# Designing a minibinder for 3-hydroxyacyl-[acyl-carrier-protein] dehydratase

How does a small protein grip a surface that mixes oily side chains with exposed backbone? Nonpolar groups need a close fit, while backbone amides and carbonyls need hydrogen-bond partners to replace the water that binding displaces. That is the problem posed by this site on 3-hydroxyacyl-[acyl-carrier-protein] dehydratase from Micrococcaceae, an enzyme of fatty acid synthesis.

The target sequence is: MSTTLQAGDILSRLPHRHPMVLLDRVEDLNYGKSATGIKNITISDPVLQGHFPNNPVYPGVYMIEASAQLCGLLLGSPAGEDGPVLGYLASVRKFKFVTPVHPGDVLNIQARAGVSHANLADFSVDIKVSGKIVASGSLALARIDPDPST

The starting design is a 94-residue minibinder: SNYLSELLSGMSDDQQIRLFRKAINAGLVPSSFQLYDLSLEKYAKLFEDIVEAQFQYYLESADQAESEEERQEYKKKASSFFKELEKARNEALN

Modelled complex:
């Protein structure tokens, strides 16, 4: 069963250690398997302040961060019994940015869970704008687990 | 072979931590890139992979640009990103 998370739901589920939640909505959330994150790129975003006022470009590092936040929500559970999902970015692999992203674009971030081992969870990520790939790659999150065994 | 792969070469643990904090403050990596319960070695690898991906983003955008003006703007973004990294590294060494 897929689930949709609105902005308030996302805010309640990400750990307080993230200073800024980047996702506007999560669609088709299938815990432990896959999810789609939605991020609107707006001209008012402070991230876009810089040297190119006539051609602002959304930085790739924030696309990686938004992807990591989405993958963190995939580690949660439907019942929410574990509280906010706690995980940190452990690796980024083969992340490639194919097309520049500009204000007015809507990122469709598609994450799929890969093989998990111990406290590490692998994910593949495709990011699309208007149905076309603008970025893709793999990342891993490390669960913050009170059990010291790995 | 990327020229960023030796960015951390010769830095002590304390210098690397200073570099990471300076890079966060300068907006060169996302704010969620903070010291967690990772070994410093794994954290350094993560830092390098993030900055390399960002650098390649600008270079590949320049390669695909449709005008010379646009190409030069992307090359300037890549050069500025690299200069900001060098500045942070030099400050962390001191």
């Amino acid at each position: 069963m897929s689930t949709t998370l609105q902005a308030g739901d996302i805010l309640s589920r990400l750990p307080h250690r993230h200073p800024m939640v980047l996702l506007d909505r999560v669609e088709d959330l299938n815990y432990g398997k896959s999810a789609t994150g939605i991020k609107n790129i707006t001209i008012s975003d402070p991230v876009l302040q810089g040297h190119f006022p006539n051609n602002p470009v959304y930085p790739g590092v924030y696309m990686i961060e938004a992807s990591a936040q989405l993958c963190g929500l995939l580690l949660g559970s439907p019942a929410g019994e574990d509280g906010p999902v706690l995980g940190y970015l452990a690796s980024v692999r083969k992340f490639k940015f194919v097309t520049p992203v500009h204000p007015g674009d809507v990122l469709n971030i598609q994450a799929r869970a890969g093989v998990s081992h111990a406290n590490l969870a692998d994910f593949s990520v495709d990011i699309k704008v208007s149905g076309k790939i603008v970025a893709s790659g793999s990342l891993a999150l490390a669960r913050i687990d009170p059990d010291p065994s790995t | 072979s990327n020229y960023l792969s030796e960015l951390l070469s010769g830095m002590s643990d304390d210098q690397q931590i200073r570099l990471f904090r300076k890079a966060i403050n300068a907006g060169l990596v996302p704010s969620s890139f903070q010291l967690y319960d990772l070994s410093l070695e794994k954290y350094a690898k993560l830092f390098e992979d993030i900055v390399e991906a960002q650098f390649q983003y600008y270079l590949e955008s320049a390669d695909q640009a449709e005008s010379e003006e646009e190409r030069q703007e992307y090359k300037k973004k890549a050069s500025s990103f690299f200069k900001e990294l060098e500045k942070a590294r030099n400050e962390a060494l001191n």

All structures and binding effects described here are computed, and none is measured. In each round, a script makes one or two substitutions in the incumbent, the best design so far.

1. The opening round combines L46V and Y74H. Binder Leu46, in helix 3, rests on the target strand from Leu89 to Val92, while Tyr74, in helix 4, lies against target Val57 and Pro100. The variant is expected to be a much weaker binder than the starting design. It has no reliable bound pose from which to read new contacts. Both replacements are smaller, so lost packing is a plausible cause, though either could be responsible.

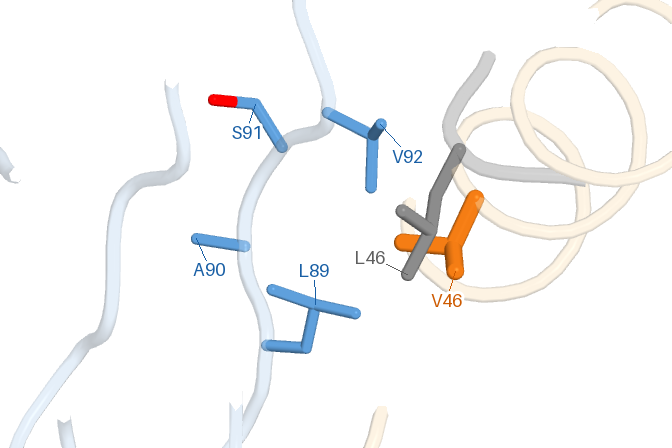
L46V beside target Leu89, Ala90, Ser91 and Val92, with the old side chain in gray, the new one in orange and target residues in blue. Only one of the repeated predictions is pictured each time, with dashes for its possible hydrogen bonds; the discussion ignores those that don't recur across predictions.

2. Next come L28S and S80Q. The binder's loop residue Leu28 only grazes target Val61, and Ser80 in helix 4 is just within reach of target His51. Here the prediction is a far weaker binder, with no dependable placement on the target. Such light contacts do not explain the loss, although leucine may help shape the binder's own loop.

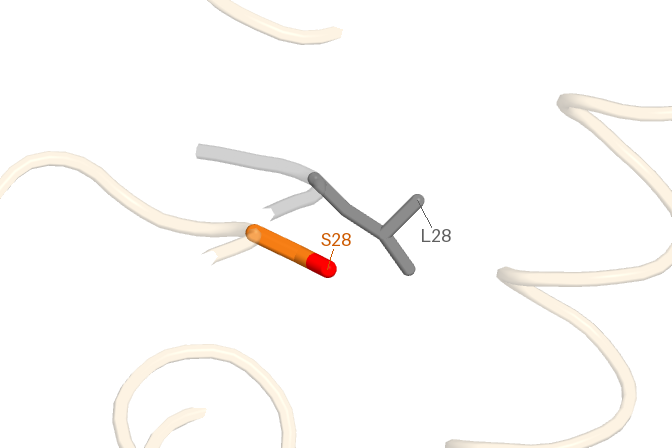
L28S, with the variant laid onto the earlier design's pose and no target residue close enough to draw.

3. L38K acts alone, replacing a binder loop leucine that leans on target Tyr88. The result is expected to be a much weaker binder. No convincing complex emerges, but the likely difficulty is that a charged, flexible lysine makes a poor substitute for a compact nonpolar group beside an aromatic ring.

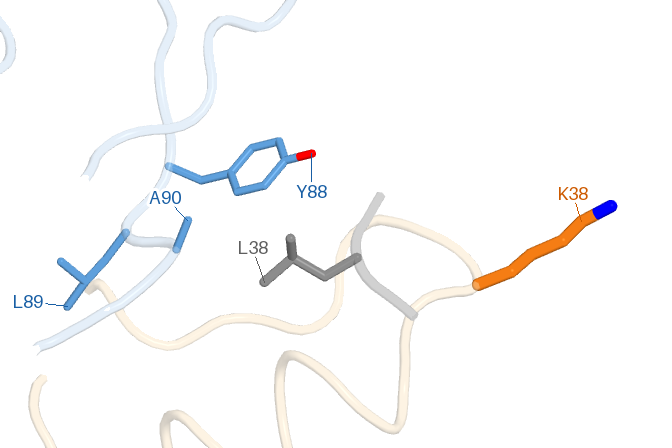
L38K laid onto the earlier design's pose, near target Tyr88, Leu89 and Ala90.

4. This round pairs Y57D with E70M. Binder Tyr57, in helix 3, nestles among target Val57, Pro59, Gly60, Met63, Phe97 and Pro100, and hydrogen-bonds to the backbone of target Tyr58 and Val101. Binder Glu70, in helix 4, merely brushes target Asn55. A far weaker binder is expected, and its pose is uncertain. Suspicion falls mainly on the short, charged aspartate, which could hardly fill the ring's space, but the two effects are not separated.

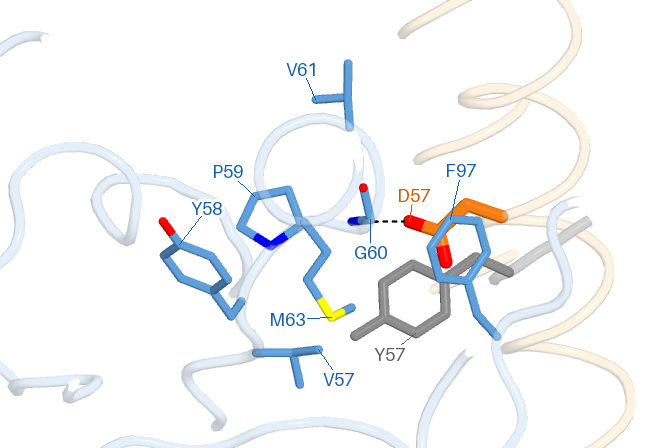
Y57D among target Val57, Tyr58, Pro59, Gly60, Val61, Met63 and Phe97.

5. E73R reverses the charge of a helix 4 residue that lies against target Phe52. This variant is also expected to be a much weaker binder, leaving the starting design as the incumbent. Without a trustworthy pose, the cause is unclear. One possibility is that arginine adds unwelcome positive charge near the binder's own Lys76 and Lys77.

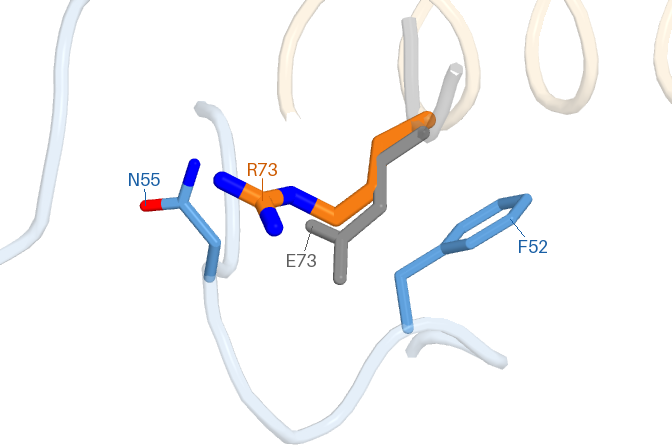
E73R next to target Phe52 and Asn55.

6. E60R and E70K turn two acidic residues basic. Binder Glu60, in helix 3, has a glancing contact with target Phe97, as Glu70 does with target Asn55. The pair is expected to make a stronger binder, and both substitutions enter the incumbent. The new contacts are still faint: Arg60 skims target Lys96 and Phe97, and Lys70 stays near Asn55. A more suitable charge balance might account for the gain, but the contacts neither explain it nor single out one substitution.

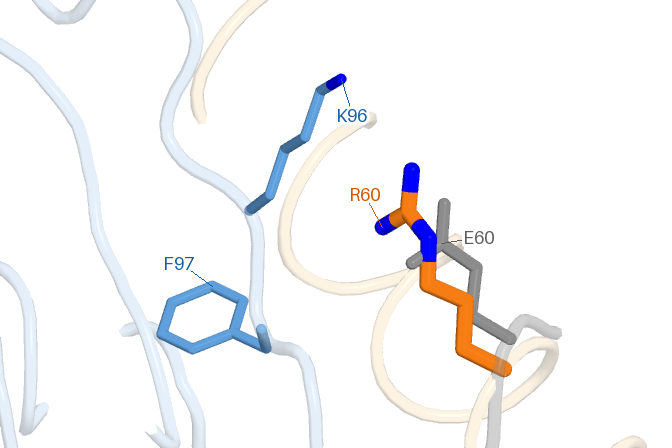
E60R alongside target Lys96 and Phe97.

7. I50F and Y57L both fall in helix 3. Binder Ile50 sits against target Val92, and Tyr57 occupies its niche between the target segments that carry Pro59 and Pro100. Compared with the new incumbent, this is expected to be a far weaker binder, and it cannot be placed with confidence. Leucine lacks tyrosine's flat ring and hydroxyl, while phenylalanine may crowd position 50. Either could spoil the fit.

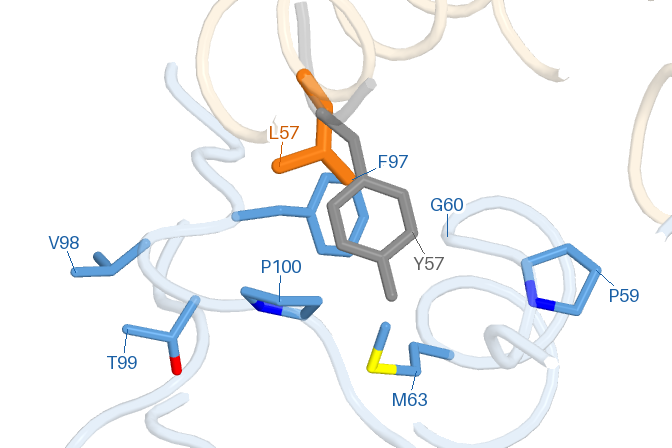
Y57L laid onto the earlier design's pose, with target Pro59, Gly60, Met63 and Phe97 through Pro100.

8. L38K is now combined with Y57H. In the incumbent, binder Leu38 contacts target Tyr88 and Ala90, and Tyr57 retains its ring packing and its bonds to the target backbone. The expectation is a much weaker binder, again without a credible pose. Histidine is aromatic and can hydrogen-bond, but its reach is shorter than tyrosine's. Since L38K was damaging by itself in round 3, however, this result says little about histidine.

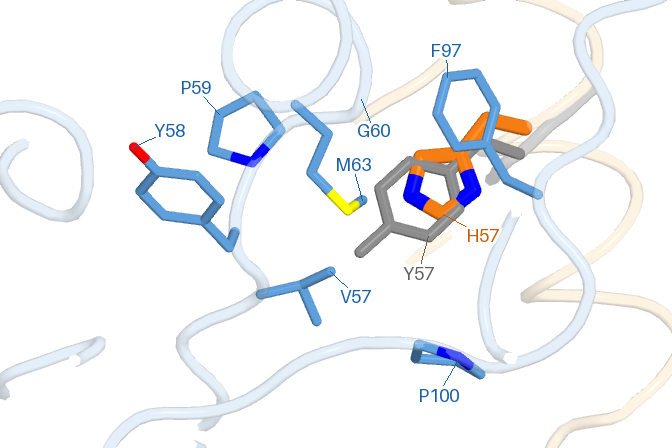
Y57H surrounded by target Val57, Tyr58, Pro59, Gly60, Met63, Phe97 and Pro100.

9. Y36T and Y43M replace two binder tyrosines. Tyr36, in a loop, presses against target Tyr88 and Ile144, whereas Tyr43 in helix 3 has no lasting contact with the target. The variant is expected to be a stronger binder and becomes the incumbent, carrying both changes forward. Thr36 only grazes Tyr88, and Met43 has no steady partner on the target either. The contacts offer no explanation, so the benefit may lie in how the binder's loop and helix settle.

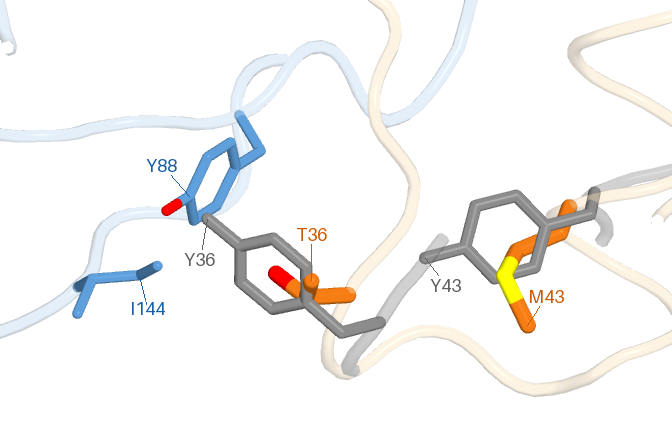
Y36T and Y43M, shown with target Tyr88 and Ile144.

10. S31M lengthens a binder loop residue that sits at the very edge of target His18 and Pro19. With this single substitution, the design is expected to be a far weaker binder. No reliable pose is found. Methionine may be too large for the space, or the loop may depend on serine's ability to hydrogen-bond.

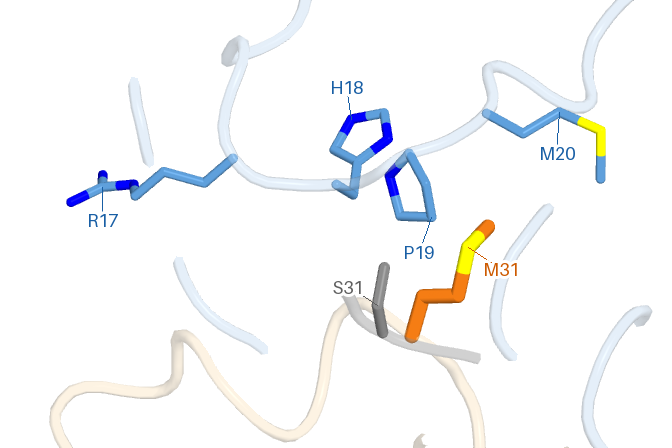
S31M laid onto the earlier design's pose, beside target Arg17, His18, Pro19 and Met20.

11. A53L and Y57A redistribute bulk along helix 3. Binder Ala53 lightly touches target Phe95 and Phe97, one turn from where Tyr57 meets Phe97 and its neighbours. A much weaker binder is predicted, with its position on the target unresolved. Alanine at 57 would presumably leave the tyrosine's niche empty. Leucine at 53 does not rescue the design and could add crowding of its own.

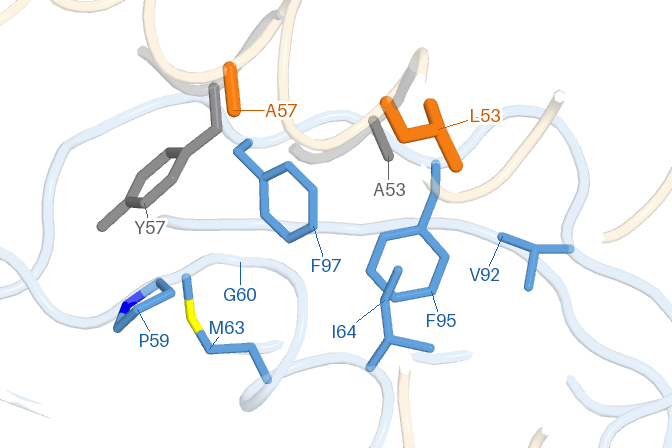
Y57A and A53L with target Pro59, Gly60, Met63, Ile64, Val92, Phe95 and Phe97.

12. Q54E exchanges an amide for a carboxylate of nearly the same shape. Binder Gln54, in helix 3, rests on target Gly60 and Val61 and hydrogen-bonds to their backbone. This design is expected to be a stronger binder and takes over as the incumbent. Glu54 keeps the same contacts, which points to charge as the difference. Gly60 and Val61 begin a target helix, where free backbone NH groups and the positive end of the helix dipole probably favor an anion.

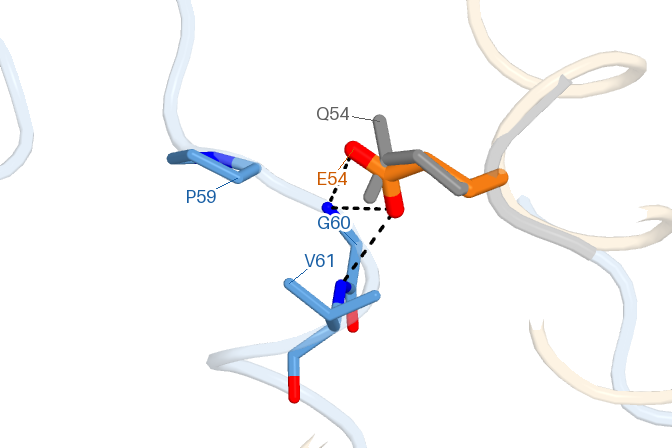
Q54E at target Pro59, Gly60 and Val61.

13. I50L and Y57F alter binder Ile50, which contacts target Val92, and Tyr57, whose hydroxyl bonds to the backbone of target Tyr58 and Val101. The outcome is expected to be a weaker binder, so neither is kept. Leu50 reaches target Ile64 and Leu89 as well as Val92, and Phe57 preserves the ring's packing but loses the hydrogen bonds. Elsewhere, binder Ser61 leaves target Pro100, and binder Tyr74 loses its bond to target His102. The ring probably maintains the pose while the hydroxyl secures it, although I50L may share responsibility for the decline.

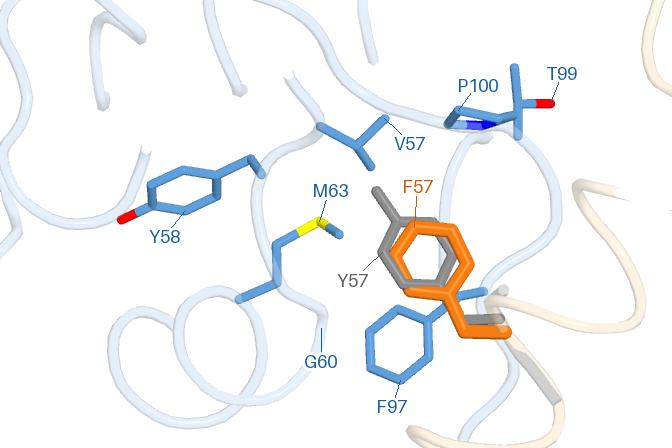
Y57F among target Val57, Tyr58, Gly60, Met63, Phe97, Thr99 and Pro100.

14. E73F puts an aromatic ring on helix 4, where binder Glu73 now makes only slight contact with target Asn54 and Asn55. The variant is expected to be about as strong a binder as the incumbent, which stays in place. Phe73 does settle against target Asn55 and Val57, so added contact need not bring a predicted gain. Glutamate appears dispensable here, suggesting that the trouble in round 5 comes from introducing arginine.

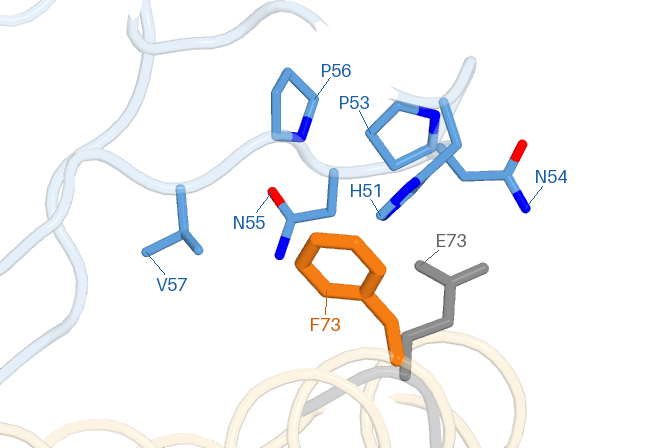
E73F near target His51 and Pro53 through Val57.

15. Y74E and S80I both lie in helix 4. Binder Tyr74 covers target Val57 and Pro100 and hydrogen-bonds to His102, while binder Ser80 scarcely reaches target His51. Together they are expected to give a weaker binder. Glu74 forms a hydrogen bond with target Asn55 in place of the tyrosine's contacts, and Ile80 meets target Phe52. These gains seem not to repay the loss of the ring, though neither this round nor round 1 changes Tyr74 alone.

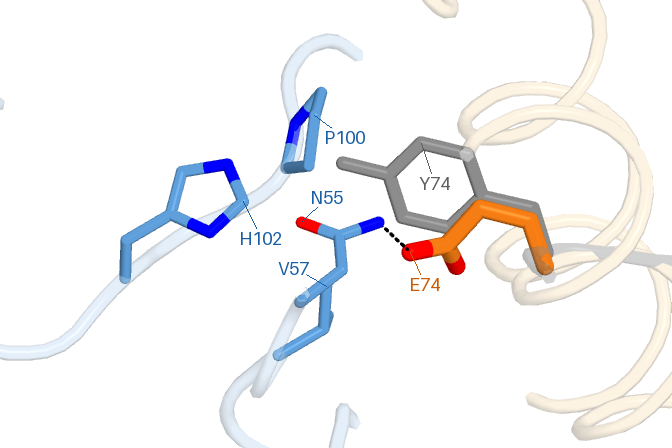
Y74E with target Asn55, Val57, Pro100 and His102.

16. Y57V comes with R60E, which restores the starting glutamate. Binder Tyr57 holds its usual niche, and Arg60 by now hydrogen-bonds to the backbone of target Phe97 and lies along Val98. The variant is expected to be a far weaker binder, and no dependable complex is modelled. Valine is probably too short to replace the ring, and glutamate cannot donate a hydrogen bond as arginine does, so both may contribute.

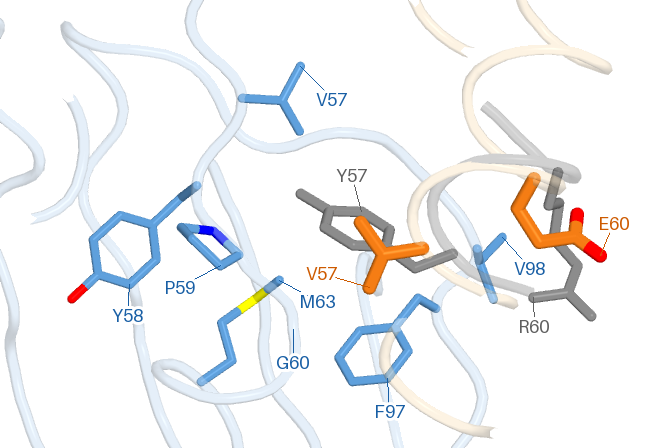
Y57V and R60E beside target Val57 through Gly60, Met63, Phe97 and Val98.

The best design overall is the incumbent from round 12, which carries Y36T, Y43M, Q54E, E60R and E70K. It is expected to be a much stronger binder than the starting design, and its interface is modelled with confidence.

Its sequence is: SNYLSELLSGMSDDQQIRLFRKAINAGLVPSSFQLTDLSLEKMAKLFEDIVEAEFQYYLRSADQAESEEKRQEYKKKASSFFKELEKARNEALN

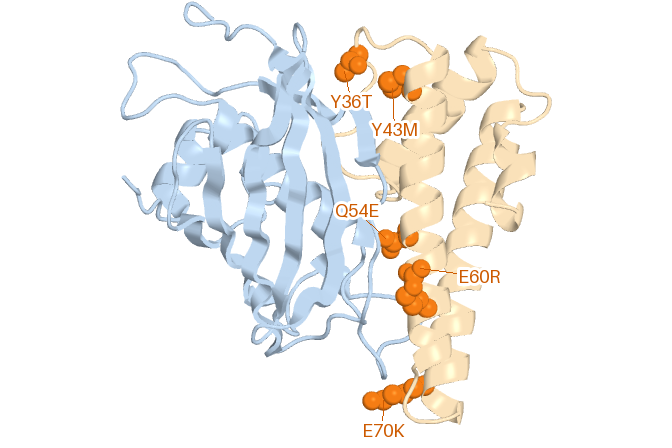
The whole final complex, with the target in pale blue, the binder in pale orange and the side chains that differ from the start as orange spheres.

The predictions favor an interface centered on the binder's helix 3. Position 57 suits tyrosine, whose ring fits among target Pro59, Met63, Phe97 and Pro100 while its hydroxyl bonds to the backbone of Tyr58 and Val101. Every variant that replaces it is predicted to be weaker, the one with phenylalanine least so, although each also carries a second substitution. One turn away, position 54 favors glutamate over glutamine at the start of the target helix, the only gain traced to a single substitution.

Around this center, the modelled binder sets nonpolar Leu38, Leu46 and Ile50 against the target strand from Leu89 to Val92, and aromatic Tyr74 against target Val57 and Pro100. Binder Pro30 adds packing on the target helix, and the small, polar Ser31 and Ser32 hydrogen-bond to target Glu65. Binder Arg60 and Gln64 bond to the target backbone at Phe97 and Val98. Arg60 with Lys70, and Thr36 with Met43, are supported only as pairs.

The clearest things to avoid are lysine at binder position 38, methionine at 31 and arginine at 73, each of which alone brings a large predicted loss. Overall, the predictions favor keeping the nonpolar contacts along the strand and giving the target's exposed backbone polar partners of suitable reach and charge.